Student: The target is a YtkA-like domain-containing protein, with this sequence: MNGQVRWFMPFIILTLLIVGCSEQKQSQSGEMPEMIRVKLMVPDKVSIKKNVALQIQLTQGGQPVNDADHVQFQIWNEQDEPEAPSLEQGMMSSEELEAKGAITAKSAGEGLYEASYTFEQSGVYIVQVHVTAGAMHTMPRTKVTVEE

The starting nanobody, numbered sequentially along its chain, is: EVQLVESGGGLVQPGGSLRLSCAASGFSVSRYPIAWFRQAPGKEREGVSGISIGEGKIYYADSVKGRFTISSDNAKNTVYLQMNSLRPEDTAVYYCARIEIFVFSDGTPILIDYWGKGTLVTVSS

Folding the sequences together gives this model.
């Protein structure tokens, strides 16, 4: 796993530690905010019709992130040709994701977010989480093999 | 210095049209995805449309498909949003933003790294 943070500069402008209105102050290319890092904690293999936990751990600068704006899981059978991470996915609102069937995770403290899911058919599935926090939207994904 | 300057907002009646412009400087619009976001009072900022010239891909939110068209003029380093059949619910401040997409082993984060001050669109009878 390798993280590269792109981020903002100190503003000669009146920048304080707070963001303006509802938007973060952004800097030149060399001073971007630290990136949120996501550890997917989803089993590689699960049994059909068993309730499983879908979990992630969020950190930023090595510290837990408990106040992400939204954490939502999308799940597709890989045969349905799920979308690769893209501009489109990064622009979707939480409401659009819910309308497309995303499952909302809840904070469980110490950077942990979790949701429950039951796979109804065997196969290989893509599990992708959408983490939205301020100006960042990150969409890591993994595969889950569901066996009879 | 990277800058994005929006223009073209205004007051328009329902069913009317406006064309927004996003003039970019300090980078080429052909090298970064450019996106329009909007924020109405009391609502979260939402994505409206985006264009990735290098990938030849365009995105529209479901609420604007068929009514809005995004385009670019690379020679002018400018991205446009043509908004037709406007509705009161399109009332918002519209922002043009530069998008950075990273590819890491643990995901593909998308970062909005620059945006402009916005241009107000009001749709009202």
């Amino acid at each position: 796993m390798n993280g590269q943070v792109r981020w903002f500069m100190p503003f000669i402008i009146l920048t304080l530690l707070i963001v303006g209105c509802s938007e973060q102050k952004q800097s030149q290319s060399g001073e971007m905010p630290e990136m949120i890092r996501v550890k997917l904690m989803v089993p590689d293999k699960v049994s059909i019709k068993k309730n499983v936990a879908l979990q992630i751990q969020l950190t930023q600068g090595g510290q837990p992130v408990n106040d992400a704006d939204h954490v939502q899981f999308q799940i597709w059978n890989e045969q349905d040709e799920p979308e690769a991470p893209s501009l489109e996915q990064g622009m979707m609102s939480s409401e659009e994701l819910e309308a497309k069937g995303a499952i909302t995770a809840k904070s469980a403290g110490e950077g942990l977010y979790e949701a429950s899911y039951t796979f109804e058919q065997s196969g290989v599935y893509i599990v992708q989480v959408h983490v939205t926090a301020g100006a960042m939207h990150t969409m890591p994904r993994t595969k889950v093999t569901v066996e009879e | 210095e990277v800058q994005l300057v929006e223009s073209g907002g205004g007051l328009v009646q329902p069913g009317g049209s406006l064309r927004l412009s996003c003039a970019a400087s300090g980078f080429s619009v052909s090298r970064y995805p450019i996106a329009w976001f909007r924020q109405a009072p009391g609502k979260e900022r939402e994505g409206v449309s985006g264009i990735s010239i290098g990938e030849g891909k365009i995105y529209y939110a479901d609420s604007v498909k068929g009514r809005f068209t995004i385009s670019s003029d690379n020679a002018k380093n400018t991205v446009y949003l043509q908004m037709n059949s406007l509705r009161p619910e399109d009332t918002a401040v519209y922002y043009c933003a530069r998008i950075e997409i990273f590819v890491f082993s643990d995901g593909t984060p998308i970062l909005i790294d620059y945006w402009g001050k916005g241009t107000l669109v009001t749709v009202s009878s």

Tutor: All structures and binding effects here are computed predictions, and none has been measured.

Student: What does P109A do in the nanobody's CDR3?

Tutor: The modelled interaction gets much stronger. Pro109 touches the target's Met35 and Thr138, while alanine keeps only Thr138. Next door, the binder's Thr108 gains a contact with target Ser86 and a backbone hydrogen bond with Met139, although binder Ile110 loses its Met139 contact. Removing proline's rigid ring may let CDR3 lie better along the target's strand. This variant becomes the baseline.

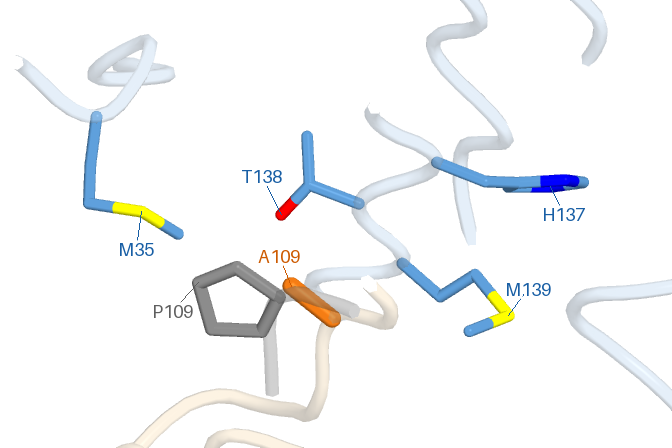
P109A is shown near target Met35, His137, Thr138 and Met139, with the old side chain gray, the new one orange and target residues blue. Dashes in these pictures mark polar contacts in a single prediction; the text follows the consensus of the predictions, so the two can differ.

Student: With Ala109 in place, what about T108R?

Tutor: Predicted binding is about the same, so threonine stays. The pose shifts, but arginine, like threonine, touches and hydrogen-bonds to the target's Ser86 and keeps the backbone bond with Met139. Its length and positive charge bring no new partner.

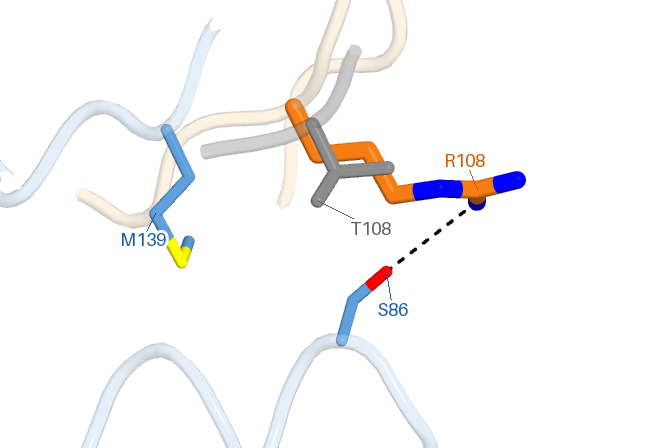
The T108R replacement appears with target Ser86 and Met139.

Student: And F104Y, also in CDR3?

Tutor: There is no real change in predicted binding, and the baseline stands. Phe104 rests against the target's Met35. With the added hydroxyl, the pose shifts and the ring meets target Val19 instead, exchanging one hydrophobic partner for another without evident benefit.

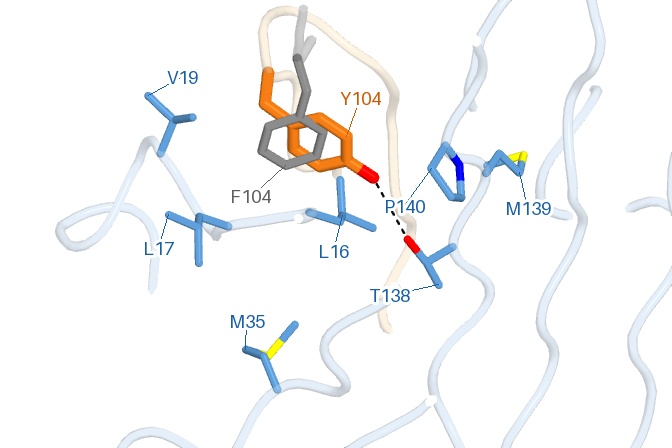
F104Y is drawn with target residues including Val19, Met35 and Met139.

Student: How does G50P fare in CDR2?

Tutor: This variant is predicted to bind much more weakly, and Gly50 is kept. Glycine only grazes Leu87 and Met91 on a target helix. With proline, the nanobody takes a different pose, and position 50 has no consistent contact with the target. Proline restricts the backbone and removes an amide hydrogen, which may disturb this part of the binder.

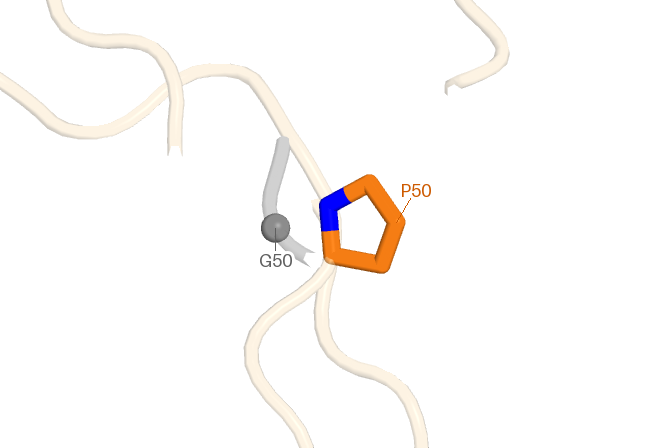
G50P is shown with the old binder laid onto the new pose and no target residue close enough to draw.

Student: What happens with A109L?

Tutor: The modelled interaction gets much weaker, so alanine remains. Leucine reaches the target's Met35 as well as Thr138, and in the shifted pose the binder's residues 108 and 110 touch target Met139. But binder Asp62 loses its salt bridge with Lys100, Phe102 loses Met35, and Thr108 no longer nestles against Ser86. The larger side chain seems to make its contact at the expense of the wider fit.

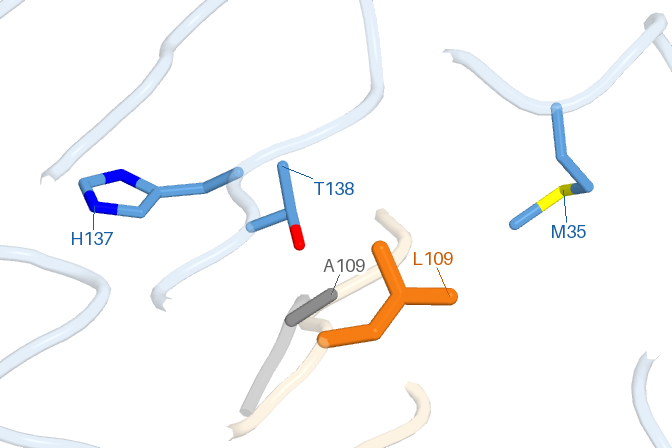
A109L appears beside target Met35, His137 and Thr138, with the old binder laid onto the new pose.

Student: What does the CDR3 replacement F102W give?

Tutor: Predicted binding stays roughly level, and the baseline is unchanged. Phenylalanine lies against the target's Met35, and tryptophan spans both Met35 and Met32. Flexible methionines generally suit aromatic rings, but the broader contact brings no clear gain here.

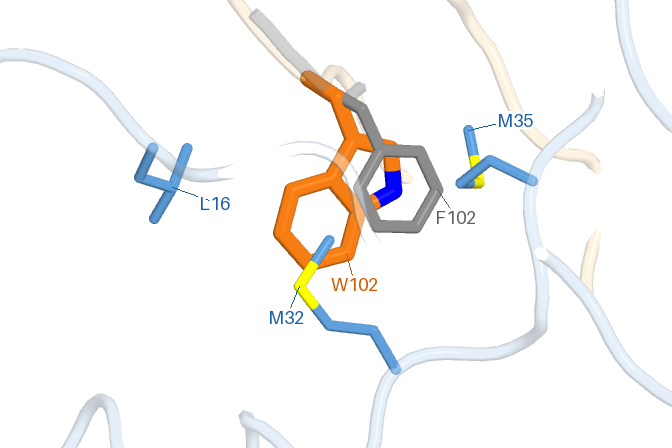
F102W is drawn with target Leu16, Met32 and Met35, with the old binder laid onto the new pose.

Student: And D106E, further along that loop?

Tutor: The variant is predicted to bind about as tightly as the baseline, which keeps Asp106. Both acids hydrogen-bond to the target's Arg141 from backbone to backbone. Lengthening the side chain leaves that bond intact and adds no salt bridge.

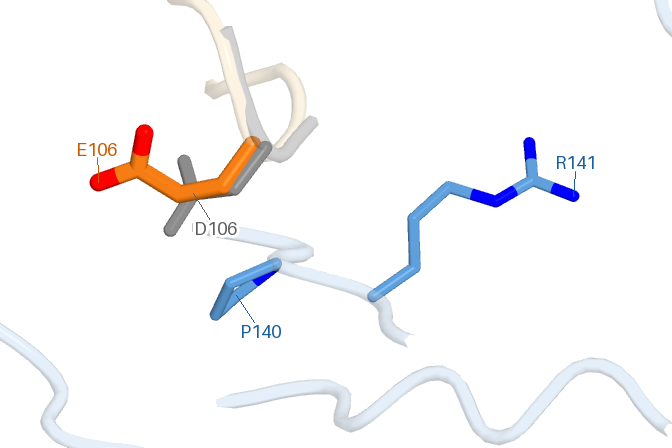
The D106E replacement is shown with target Pro140 and Arg141.

Student: What is the effect of G50I?

Tutor: Predicted binding is weaker, so glycine stays. Isoleucine makes fuller contact with the target's Leu87 and Met91, a reasonable chemical match. However, the pose shifts, and the binder's Tyr59 loses Met91 while its Ile99 loses Leu87. The new side chain appears to displace neighbors that already cover this patch.

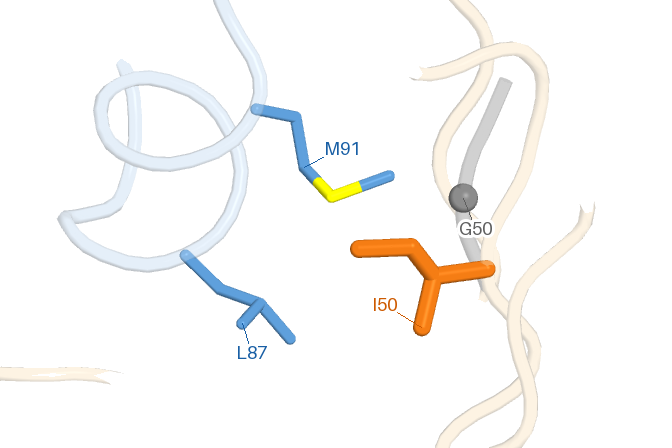
G50I appears alongside target Leu87 and Met91.

Student: How about T108M?

Tutor: The modelled interaction is about as strong as before, and Thr108 is retained. In a shifted pose, methionine touches the target's Pro85, Ser86 and Met139. It gives up threonine's hydrogen bond to Ser86 but keeps the backbone bond with Met139. The extra nonpolar contact may offset the lost polar one.

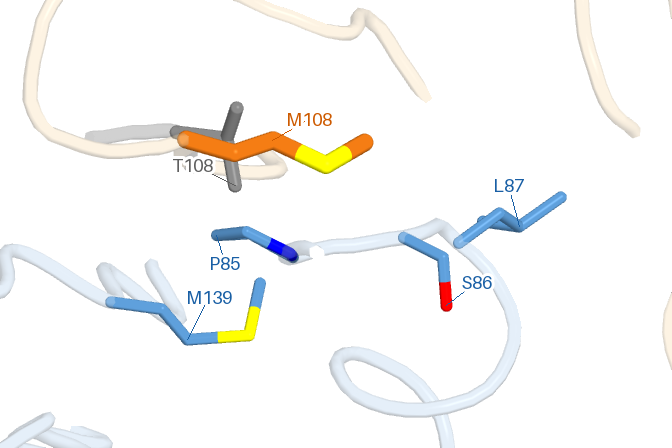
T108M is drawn with target Pro85, Ser86, Leu87 and Met139.

Student: What does G50E do?

Tutor: It is predicted to bind more weakly, and the baseline holds. Glutamate presses against the target's Leu87 and Met91, which glycine hardly reaches. The pose shifts, and the binder's Pro33 and Ile99 both lose Leu87. A charge suits this hydrophobic patch poorly, but isoleucine also disrupts the neighbors, so crowding is the likelier shared cause.

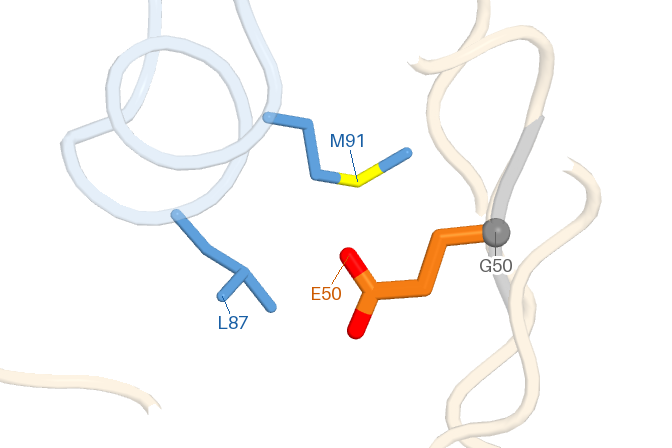
G50E is shown at target Leu87 and Met91, with the old binder laid onto the new pose.

Student: And D106F?

Tutor: Predicted binding hardly changes, so aspartate stays. Phenylalanine keeps the backbone bond with the target's Arg141, though binder Phe102 loses Met35 and Thr108 loses its close fit against Ser86. Since an aromatic ring does as well as either acid, negative charge seems unnecessary at 106.

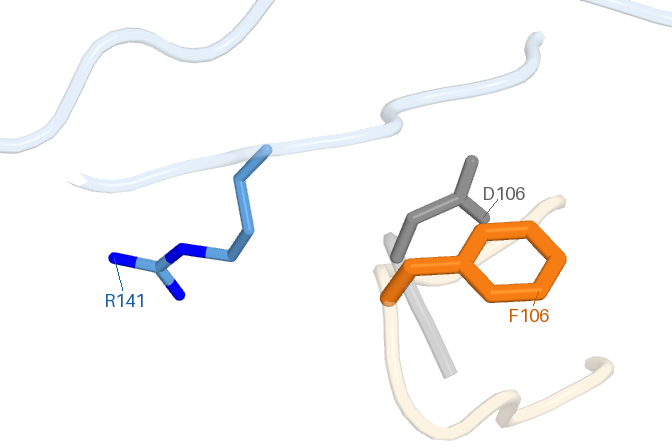
D106F appears with target Arg141, with the old binder laid onto the new pose.

Student: What comes of Y59N in CDR2?

Tutor: The modelled interaction becomes far weaker, and tyrosine is kept. Tyr59 lies against the target's Glu88 and Met91. With asparagine, the complex cannot be placed reliably, so its contacts are unknown. Plausibly, a short polar side chain cannot cover the helix as the broad ring does.

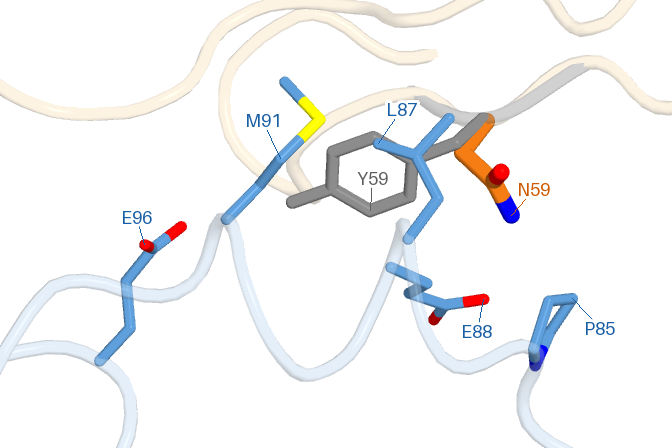
Y59N is laid onto the earlier design's pose, near target residues including Leu87, Glu88 and Met91.

Student: What about I112Q in CDR3?

Tutor: Predicted binding is much weaker, leaving Ile112 in place. Isoleucine makes a backbone hydrogen bond with the target's Ala135, while the glutamine variant has no dependable pose. Glutamine could form the same bond, so that contact doesn't explain the loss. Isoleucine's branched, hydrophobic side chain may help hold the loop in an extended shape.

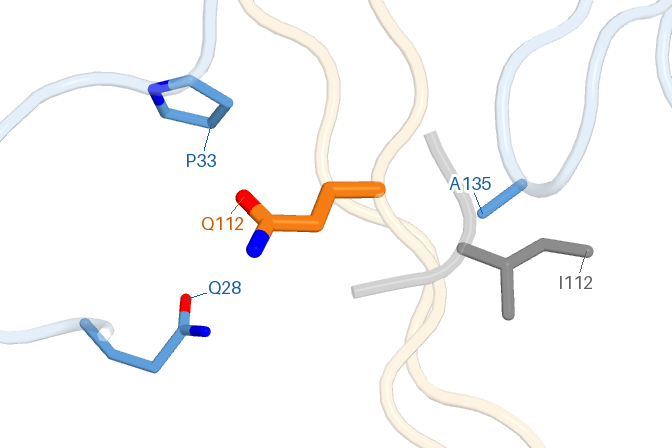
I112Q is laid onto the earlier design's pose, with target Gln28, Pro33 and Ala135.

Student: How does T108N compare?

Tutor: It leaves predicted binding essentially unchanged, and the baseline stays. Asparagine's amide can hydrogen-bond much as threonine's hydroxyl can, and it preserves both the bond and the close contact with the target's Ser86. The backbone link to Met139 also persists.

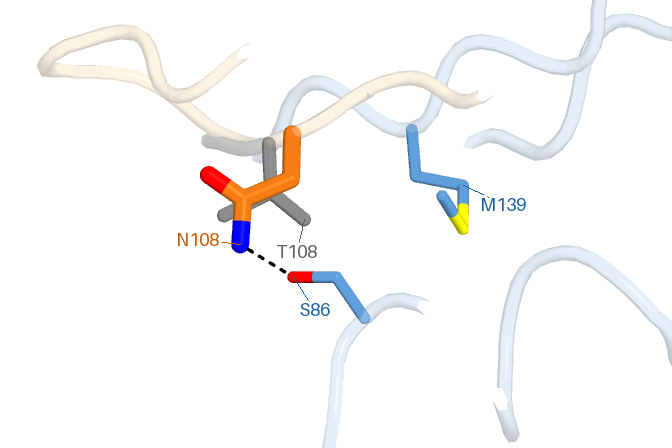
The T108N replacement is drawn with target Ser86 and Met139.

Student: And T108S?

Tutor: This variant is predicted to bind more tightly. Serine keeps the hydrogen bond to the target's Ser86 and the backbone bond with Met139, but no longer presses against Ser86. The contacts alone don't explain the gain, though dropping threonine's methyl may let the loop settle more comfortably. The baseline now carries Ser108 and Ala109.

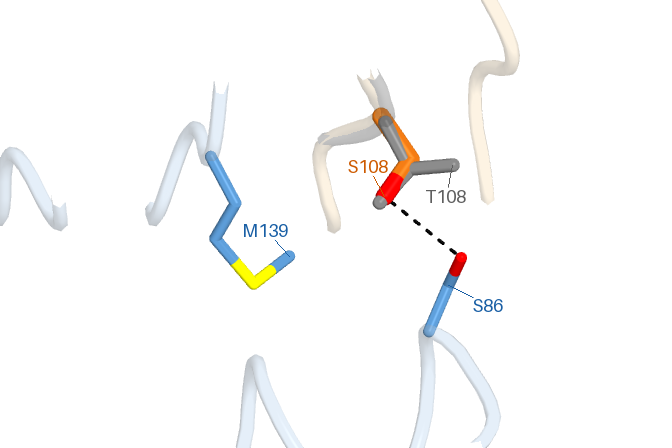
T108S is shown beside target Ser86 and Met139.

Student: On that baseline, what does I110T do?

Tutor: The modelled interaction weakens greatly, so isoleucine stays. Ile110 touches the target's Gly90 and makes a backbone bond with His137. In a shifted pose, threonine loses both, instead touching Met35, Met136 and Thr138 and hydrogen-bonding to Thr138. The binder's Ser108 also loses its bond to Ser86, and Leu111 loses Met136. Binder Asp62 moves away from the like-charged Glu96, but that relief is evidently not enough. Isoleucine's hydrophobic bulk probably helps keep CDR3 aligned with the target's strand.

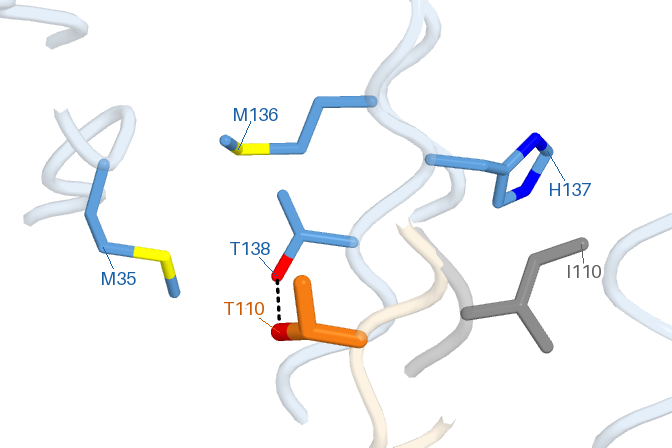
I110T appears with target Met35, Met136, His137 and Thr138, with the old binder laid onto the new pose.

Student: What happens with A109M?

Tutor: Predicted binding is far weaker, and alanine is retained. The pose shifts, and methionine leaves the target's Thr138 for Pro85 and Met139, forming a backbone bond with the latter. The binder's Phe102 loses Met32, and its Leu111 loses Met136. As with leucine, the larger side chain seems to push the loop out of place.

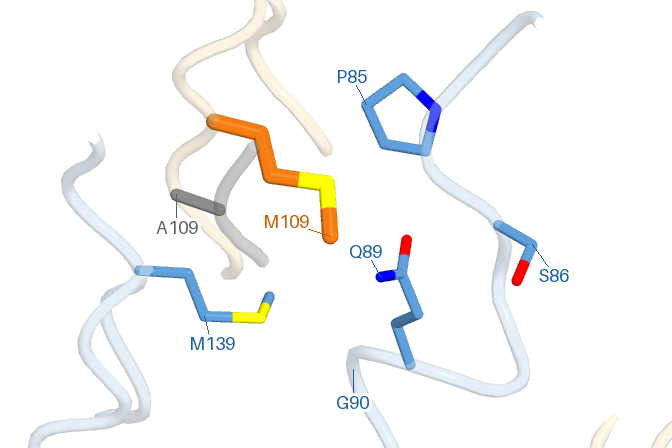
A109M is drawn near target residues including Pro85, Ser86 and Met139, with the old binder laid onto the new pose.

Student: And G50S?

Tutor: The nanobody is predicted to bind much more weakly, so Gly50 remains. Glycine just brushes the target's Leu87 and Met91, whereas serine yields no trustworthy pose from which to read contacts. Serine is small, so bulk alone is an unlikely explanation. This position may need glycine's backbone freedom as well as the space it leaves.

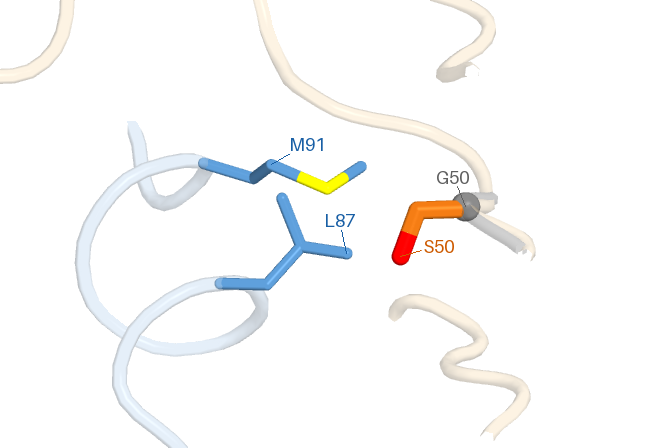
G50S is laid onto the earlier design's pose, beside target Leu87 and Met91.

Student: Which design comes out best overall?

Tutor: The one combining P109A and T108S, which has a confidently modelled interface and is predicted to bind much more tightly than the start. Its sequence is: EVQLVESGGGLVQPGGSLRLSCAASGFSVSRYPIAWFRQAPGKEREGVSGISIGEGKIYYADSVKGRFTISSDNAKNTVYLQMNSLRPEDTAVYYCARIEIFVFSDGSAILIDYWGKGTLVTVSS

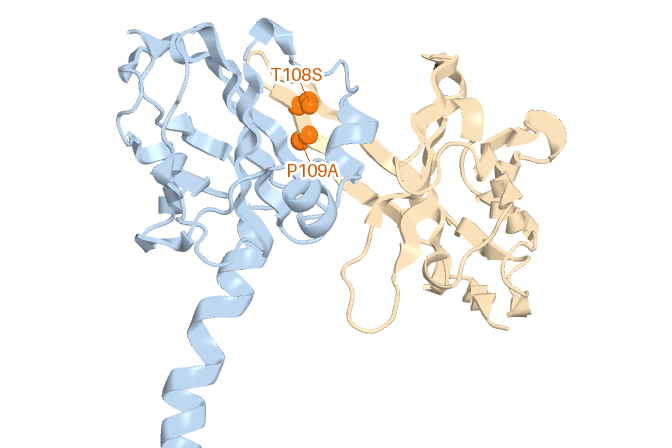
The final complex shows the target in pale blue and the binder in pale orange, with side chains that differ from the start as orange spheres.

Student: So what does this target want from a binder?

Tutor: The predictions favor a CDR3 that runs along the target's strand and adjoining loop, with backbone bonds from binder residues 106, 108, 110 and 112 to target Arg141, Met139, His137 and Ala135. Within that stretch, they prefer serine at 108, small alanine at 109, and isoleucine at 110 and 112. Position 106 tolerates acidic or aromatic side chains, and the aromatic replacements at 102 and 104 make little difference.

On the target's helical surface, the binder's Pro33 and Ile99 cover Leu87, its Ala35 and Phe37 cover Met91, and Tyr59 meets Glu88. From the framework, Glu44 hydrogen-bonds to target His70 and Ser94, and Asp62 pairs with Lys100. Of these positions, only 59 is varied, and the predictions favor keeping its ring, along with glycine at nearby 50.

They argue against replacing Gly50, putting proline or a bulky side chain at 109, or making the polar replacements tried at 59, 110 and 112. An added contact is not expected to help if it dislodges its neighbors.